Mutating a nanobody against a staphylococcal GA-like domain

The starting design is a nanobody that lies across helices and adjoining loops of a GA-like domain-containing protein from Staphylococcus.

Target: VTSPEVNDQDANGVLDTEQLSKAEQAIEAVEQAKSAVDNKLTEITSDGLVNPSEKAELDQLIEALETAKADALTKLNNVPNGTTGKAELQKRLDQIGTVTAPEVNDQD

Starting design: QLQLVESGGGLVQAGGSLRLSCTASGSSRFMGWFRQGPGKEREFVAVILWGNGKTFYVDSVKGRFTISRDNAKNTLYLQMNSLKSEDTAVYYCAALESFYPDDAYWGKGTRVTVSS

Co-folded model of the target and the binder:
Amino acid sequence: VTSPEVNDQDANGVLDTEQLSKAEQAIEAVEQAKSAVDNKLTEITSDGLVNPSEKAELDQLIEALETAKADALTKLNNVPNGTTGKAELQKRLDQIGTVTAPEVNDQD
Amino acid sequence: QLQLVESGGGLVQAGGSLRLSCTASGSSRFMGWFRQGPGKEREFVAVILWGNGKTFYVDSVKGRFTISRDNAKNTLYLQMNSLKSEDTAVYYCAALESFYPDDAYWGKGTRVTVSS
Repeated sequence: VTSPEVNDQDANGVLDTEQLSKAEQAIEAVEQAKSAVDNKLTEITSDGLVNPSEKAELDQLIEALETAKADALTKLNNVPNGTTGKAELQKRLDQIGTVTAPEVNDQD
Repeated sequence: QLQLVESGGGLVQAGGSLRLSCTASGSSRFMGWFRQGPGKEREFVAVILWGNGKTFYVDSVKGRFTISRDNAKNTLYLQMNSLKSEDTAVYYCAALESFYPDDAYWGKGTRVTVSS
């Protein structure tokens, strides 16, 4: 739900609200994907070893996270500049960060 | 440090086509194009993901612009068709390690001018 202060730069308040909602939903998907990556990372590194199958599973989750981030970036950039709430969504997306999969460490 | 060099900008008539190139000294998980029109903030145009090759476009260019990559040449392309006067801008190649602008690597830009 957008505030009554949402700025409709194309004079269509429904469009700005719809675009903002789509961006928020995309950011929620990023948060879910990040949680899945973090959970899997904790699981597979709990014994200090990462085998090739575990790395492949983690890499797949990371790829899904990166796809979700690109979608969120795209949808956020469809929101007109100056729209109330856009900056907060950008900050929320920025706070999720990046993840690099660990290397297979059967010798570490 | 990743270095990015754009080329291919120029003057073109509305409705015309132009292809931008960006030669990179390495790669990043997100590589893409941004643009800054006269008196405007820098705006997202398109991005391609390294891991799956998937492409994303801002709505205003969807169907007209195509981002692509030549992995052997470490070169990113932006094919721009059906150009409009509002596409006039300096186009920047970017390598995005995160969504913070300060963490992105930027090229120096290449100017595209679309005349009516």

Nothing here is measured: structures and binding effects alike are computed predictions. Numbering is sequential along each chain and follows no antibody scheme.

The binder's Phe30, Phe44, Leu49, Phe56 and Phe99 cover a helical stretch of the target from Glu66 to Asn77. Around them, binder Arg29 forms a salt bridge with target Glu66, and binder Asn52 and Asp59 supply hydrogen bonds. Each step mutates the reference, meaning the best design so far.

Step 1. Binder Phe30 rests on target Glu66 and Lys69. Does changing phenylalanine 30 to histidine loosen the binder's hold?

Result: No, the predicted hold becomes far firmer, and this variant is the new reference. His30 only grazes Glu66, binder Arg29 loses its salt bridge, and binder Tyr100 gains contact with target Thr98. A smaller, polar ring may suit these charged neighbours, but the contacts do not explain so large a gain.

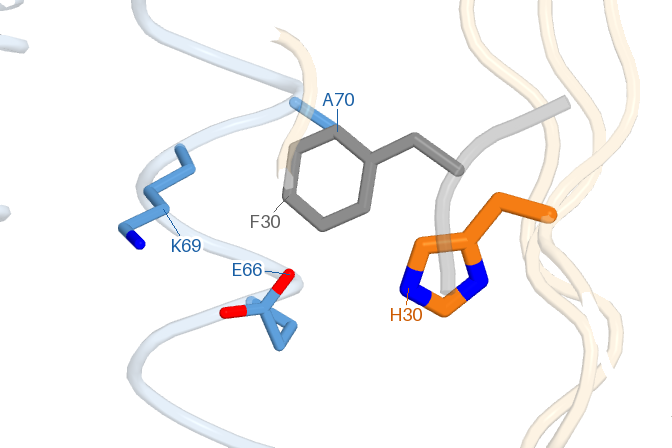
Phenylalanine 30 (gray) to histidine (orange), with target Glu66, Lys69 and Ala70 in blue. In every panel, a dashed line is a polar contact in that particular model; the description keeps to bonds found in a majority of the models.

Step 2. Binder Phe56 lies on target Ala70 and Asp71. Binder Tyr100 touches target Asp94 and Thr98 and hydrogen-bonds to the backbone of Leu93 and Gly97. After mutating phenylalanine 56 to tyrosine and tyrosine 100 to valine, is binding more or less avid?

Result: Far less avid, the model suggests. Tyr56 keeps the same partners, while Val100 touches target Gly97 and Thr98 without hydrogen bonds. Losing those bonds may matter, but either mutation could be responsible.

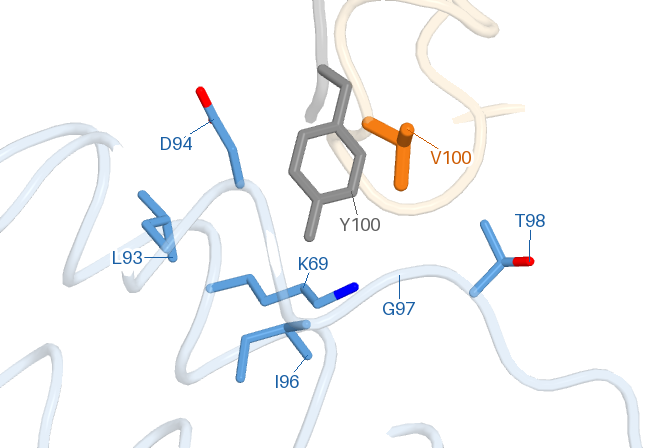
Tyrosine 100 to valine, near target Leu93, Asp94, Gly97 and Thr98.

Step 3. Binder Ser98 only brushes target Glu66, Lys69 and Thr98, while Tyr100 bonds to the target backbone. Do serine 98 to glutamine and tyrosine 100 to arginine together push affinity up or down?

Result: Up, by prediction, and both mutations join the reference. Gln98 lies against target Thr98 and Val99 and hydrogen-bonds to the Val99 backbone. Arg100 bonds to the backbone of target Asp94 and Ile96. Long polar side chains probably suit this exposed backbone, though neither earns the credit alone.

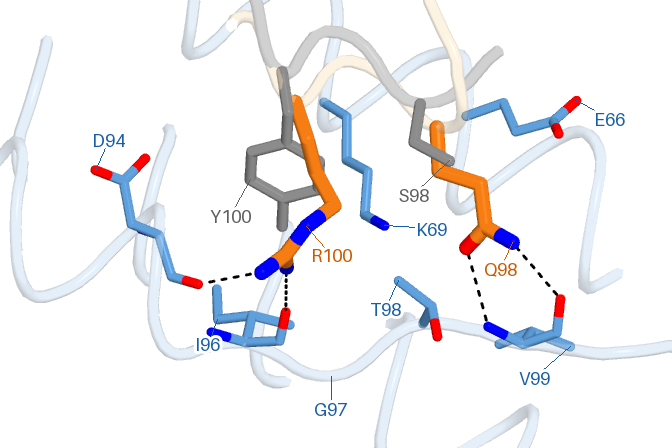
Serine 98 to glutamine and tyrosine 100 to arginine, with target Asp94, Ile96, Thr98 and Val99.

Step 4. Binder Gln98 now reaches target Thr98 and Val99. Should the glutamine 98 to asparagine variant bind worse than the reference?

Result: No, it is predicted to bind about as well, and the reference stays. Asn98 keeps Thr98 but loses Val99, and binder Arg100 loses its bond to target Ile96. Those contacts appear dispensable here.

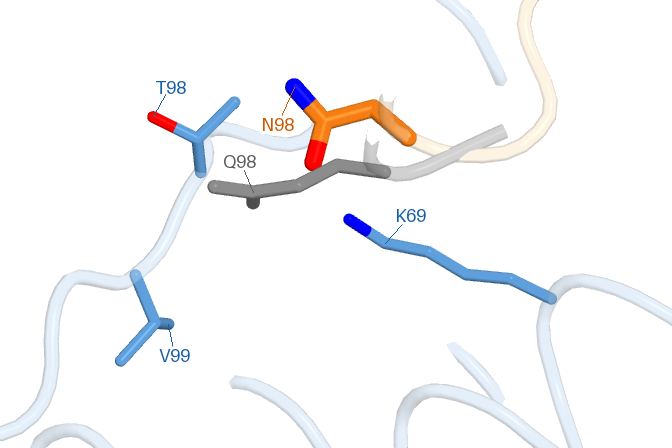
Glutamine 98 to asparagine, beside target Thr98 and Val99.

Step 5. Binder Phe56 covers target Ala70 and Asp71. Does phenylalanine 56 to histidine weaken the hold?

Result: Yes, the computed hold is greatly reduced. His56 touches the same residues, so the likely cause is that a smaller, more polar ring covers the alanine methyl group less well.

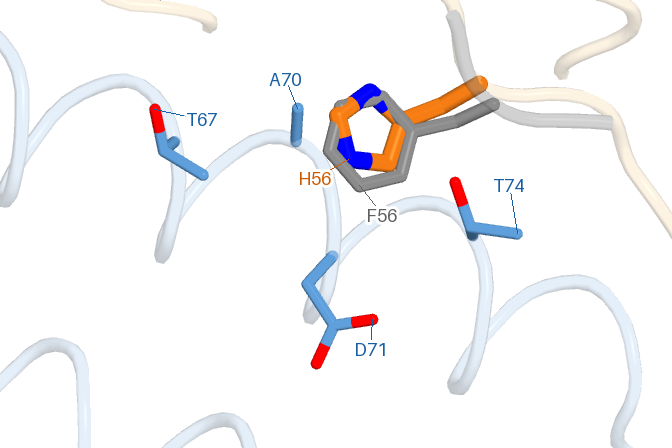
Phenylalanine 56 to histidine, by target Ala70 and Asp71.

Step 6. With phenylalanine 56 to leucine, at the same contact with target Ala70 and Asp71, does the nanobody bind more or less avidly?

Result: Much less avidly, in the model. Leu56 keeps both partners, while binder Arg100 loses its bond to target Ile96. Hydrophobicity alone seems insufficient in this setting, and the broad, flat ring may matter.

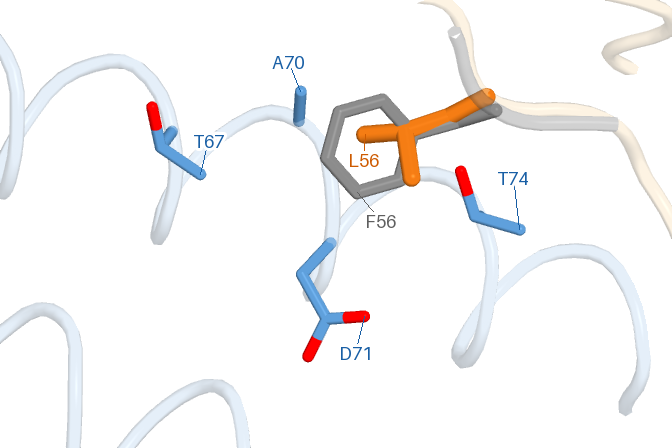
Phenylalanine 56 to leucine, by target Ala70 and Asp71.

Step 7. Binder Gln98 contacts target Thr98 and Val99. Which way does glutamine 98 to valine move affinity?

Result: Predicted affinity goes down. Val98 merely skims target Glu66 and Thr98, and binder Phe99 loses contact with Glu66. A short, branched side chain probably cannot lie along Thr98 as either amide does.

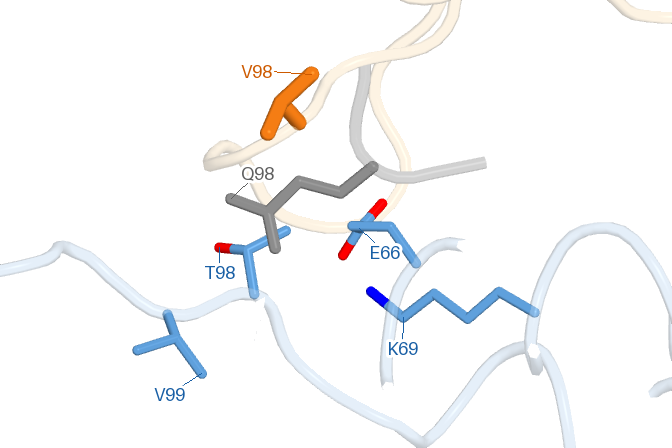
Glutamine 98 to valine, with target Glu66, Thr98 and Val99.

Step 8. Binder Gln98 meets the target loop at Thr98 and Val99, and binder Phe99 sits on target Glu66, Lys69 and Ala70. Should glutamine 98 to tyrosine with phenylalanine 99 to glutamine make binding worse?

Result: Yes, it is predicted to be far worse. The model cannot place this variant reliably, so its contacts are unknown and neither mutation can be singled out.

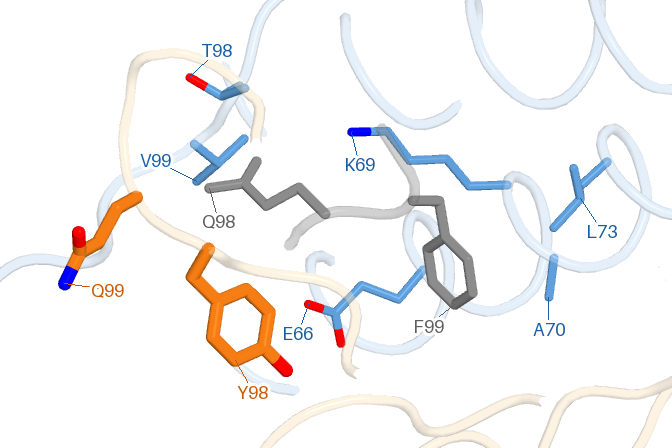
Glutamine 98 to tyrosine and phenylalanine 99 to glutamine, overlaid on the reference pose near target Glu66, Lys69 and Thr98.

Step 9. Binder Gln98 leans on target Thr98 and Val99. Does glutamine 98 to glycine reduce the hold?

Result: Yes, the modelled hold is reduced. Gly98 hardly reaches Thr98, and binder Arg100 loses its bonds to the target backbone. Glycine removes packing surface and may also make the binder's loop too flexible.

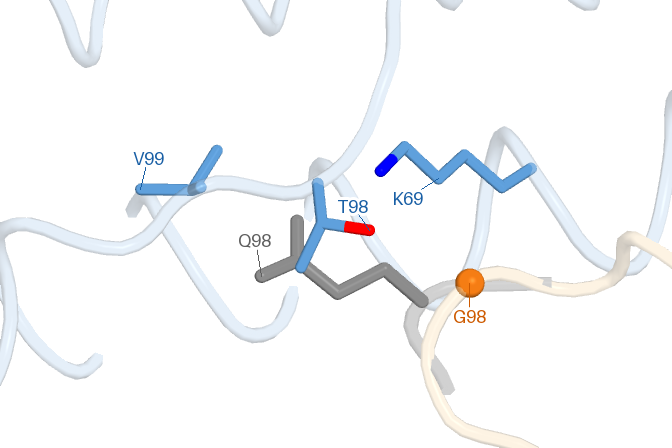
Glutamine 98 to glycine, beside target Thr98 and Val99.

Step 10. Binder Val47 makes glancing contact with target Ala70. After valine 47 to phenylalanine, is binding more or less avid?

Result: Less avid, by computation. Phe47 finds no stable partner on the target, and binder Arg100 loses its backbone bonds. The extra bulk may shift how the nanobody sits.

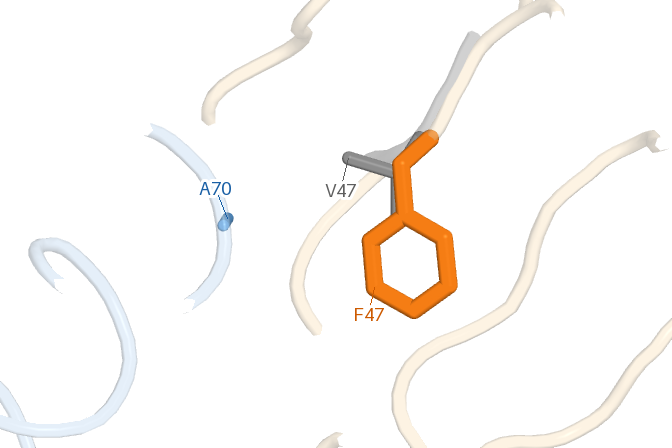
Valine 47 to phenylalanine, near target Ala70.

Step 11. Binder Leu49 touches target Thr67, and binder Phe99 touches target Glu66, Lys69 and Ala70. Do leucine 49 to tyrosine and phenylalanine 99 to tryptophan raise or lower affinity?

Result: They lower the predicted affinity. Tyr49 meets target Glu63 and Glu66, and Trp99 meets target Lys69, Leu73 and Leu93. Binder Arg29 regains its salt bridge, but bonds to the backbone of target Asp94 and Val99 vanish. One or both larger rings may displace their neighbours.

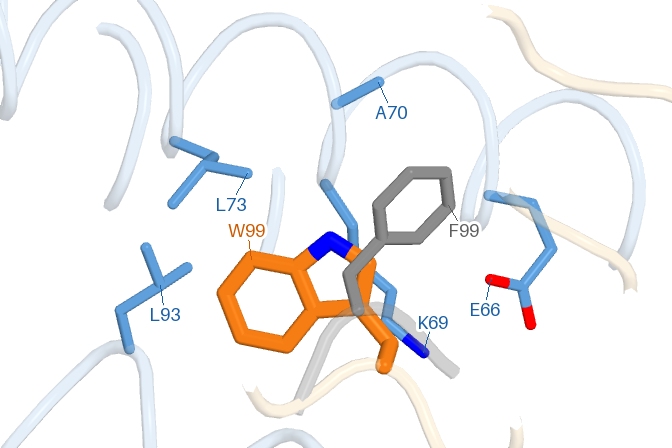
Phenylalanine 99 to tryptophan, with target Lys69, Leu73 and Leu93.

Step 12. In the current reference, binder His30 presses against target Glu66 and hydrogen-bonds to it. Should the histidine 30 to lysine variant bind worse?

Result: Yes, it is expected to bind worse. Lys30 forms a salt bridge with Glu66, but the ring's packing goes, as do bonds to the backbone of target Ile96 and Val99. The charge pair apparently does not repay those losses.

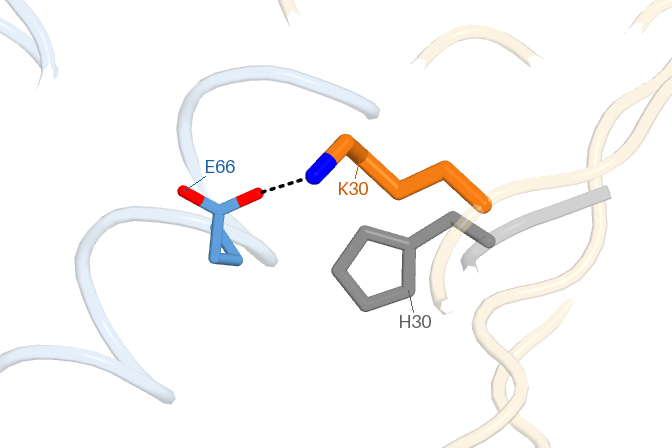
Histidine 30 to lysine, beside target Glu66.

Step 13. Binder Phe56 rests against target Ala70 and Asp71. Does phenylalanine 56 to serine loosen the hold?

Result: Yes, the predicted hold is far weaker. Ser56 hydrogen-bonds to target Thr74 but leaves Ala70 and Asp71, probably a poor trade for a broad nonpolar contact.

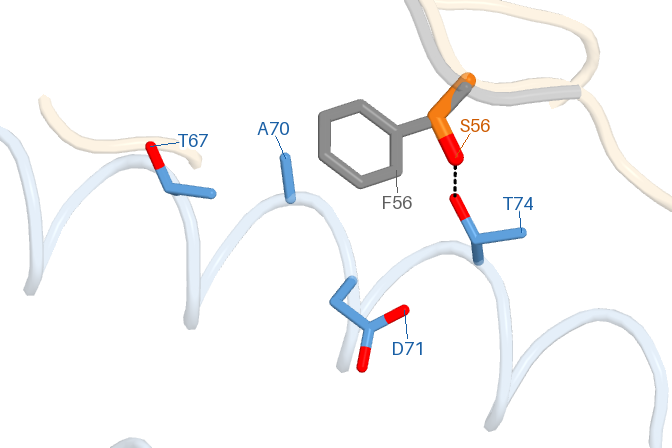
Phenylalanine 56 to serine, with target Ala70, Asp71 and Thr74.

Step 14. Binder Asn52 hydrogen-bonds to target Glu63, and binder Phe56 covers target Ala70 and Asp71. After asparagine 52 to aspartate and phenylalanine 56 to tyrosine, is binding more or less avid?

Result: Less avid, the model suggests. Tyr56 keeps its partners, while Asp52 has no lasting contact. Repulsion from Glu63 is plausible, but the tyrosine may share the blame.

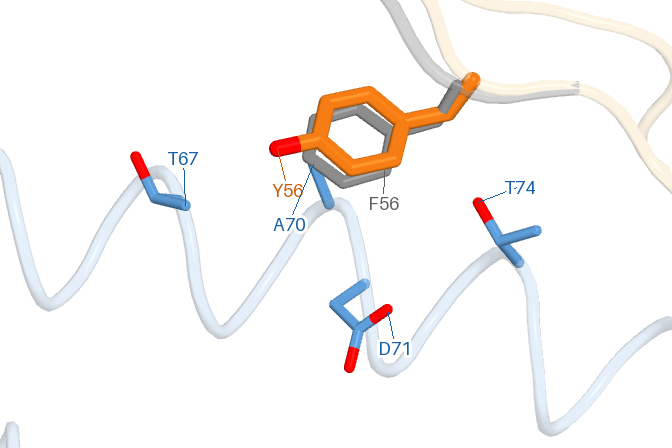
Phenylalanine 56 to tyrosine, by target Ala70 and Asp71.

Step 15. Binder Phe56 and Phe99 both touch target Ala70, the former also Asp71 and the latter Glu66 and Lys69. Do phenylalanine 56 to leucine and phenylalanine 99 to methionine push affinity up or down?

Result: Neither, by prediction, so the reference stays. Both keep their partners, Leu56 adds target Thr74, and binder Pro101 reaches target Leu73. Since Leu56 alone fares far worse, Met99 appears to compensate, perhaps because a flexible chain lets the binder settle differently.

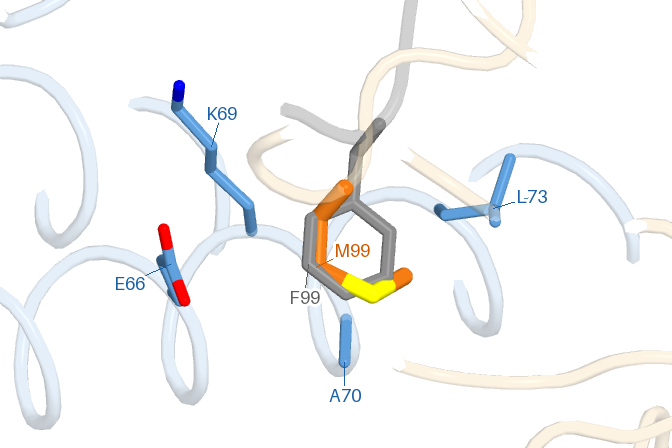
Phenylalanine 99 to methionine, with target Glu66, Lys69, Ala70 and Leu73.

Step 16. Binder Phe99 lies over target Glu66, Lys69 and Ala70. Should the phenylalanine 99 to leucine variant bind worse than the reference?

Result: No, it is predicted to bind better and becomes the reference. Leu99 keeps the same partners, though binder Asp102 now approaches the like-charged target Asp94. The contacts do not explain the gain, but a smaller nonpolar side chain may fit the helix more easily.

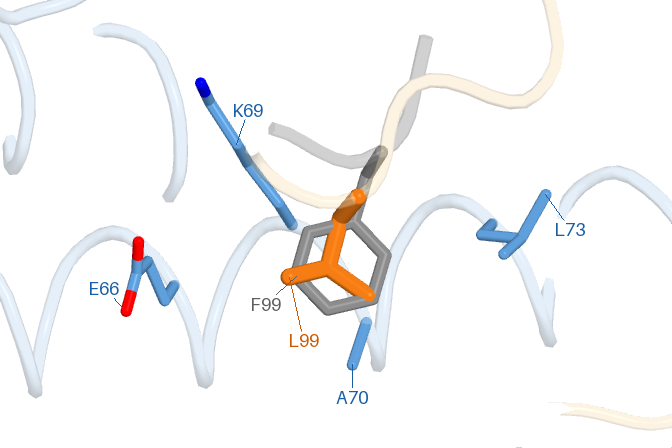
Phenylalanine 99 to leucine, with target Glu66, Lys69 and Ala70.

The best design overall carries His30, Gln98, Leu99 and Arg100. Its interface is modelled with confidence, and it is predicted to bind far better than the start.

Final design: QLQLVESGGGLVQAGGSLRLSCTASGSSRHMGWFRQGPGKEREFVAVILWGNGKTFYVDSVKGRFTISRDNAKNTLYLQMNSLKSEDTAVYYCAALEQLRPDDAYWGKGTRVTVSS

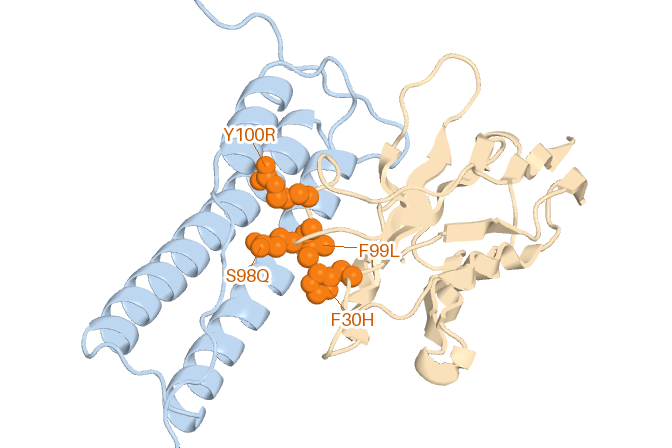
The final complex, with the target pale blue, the binder pale orange and side chains that differ from the start as orange spheres.

The predictions favor a nonpolar centre on the target helix: phenylalanine at binder position 56 over target Ala70 and Asp71, and leucine at 99 against target Glu66, Lys69 and Ala70. Binder Phe44, Val58 and Asp59 extend the interface toward target Asn78 but are never varied, and Leu49 and Asn52 change only alongside other mutations.

Around that centre they favor polar binder side chains: histidine at 30 for target Glu66, glutamine or asparagine at 98 for target Thr98, and, with that amide, arginine at 100 for the target backbone. They disfavor polar replacements at 56, phenylalanine or lysine at 30, valine or glycine at 98, phenylalanine at 47, and larger rings at 49 and 99 together. A new salt bridge or hydrogen bond is not expected to help if it costs the packing around it.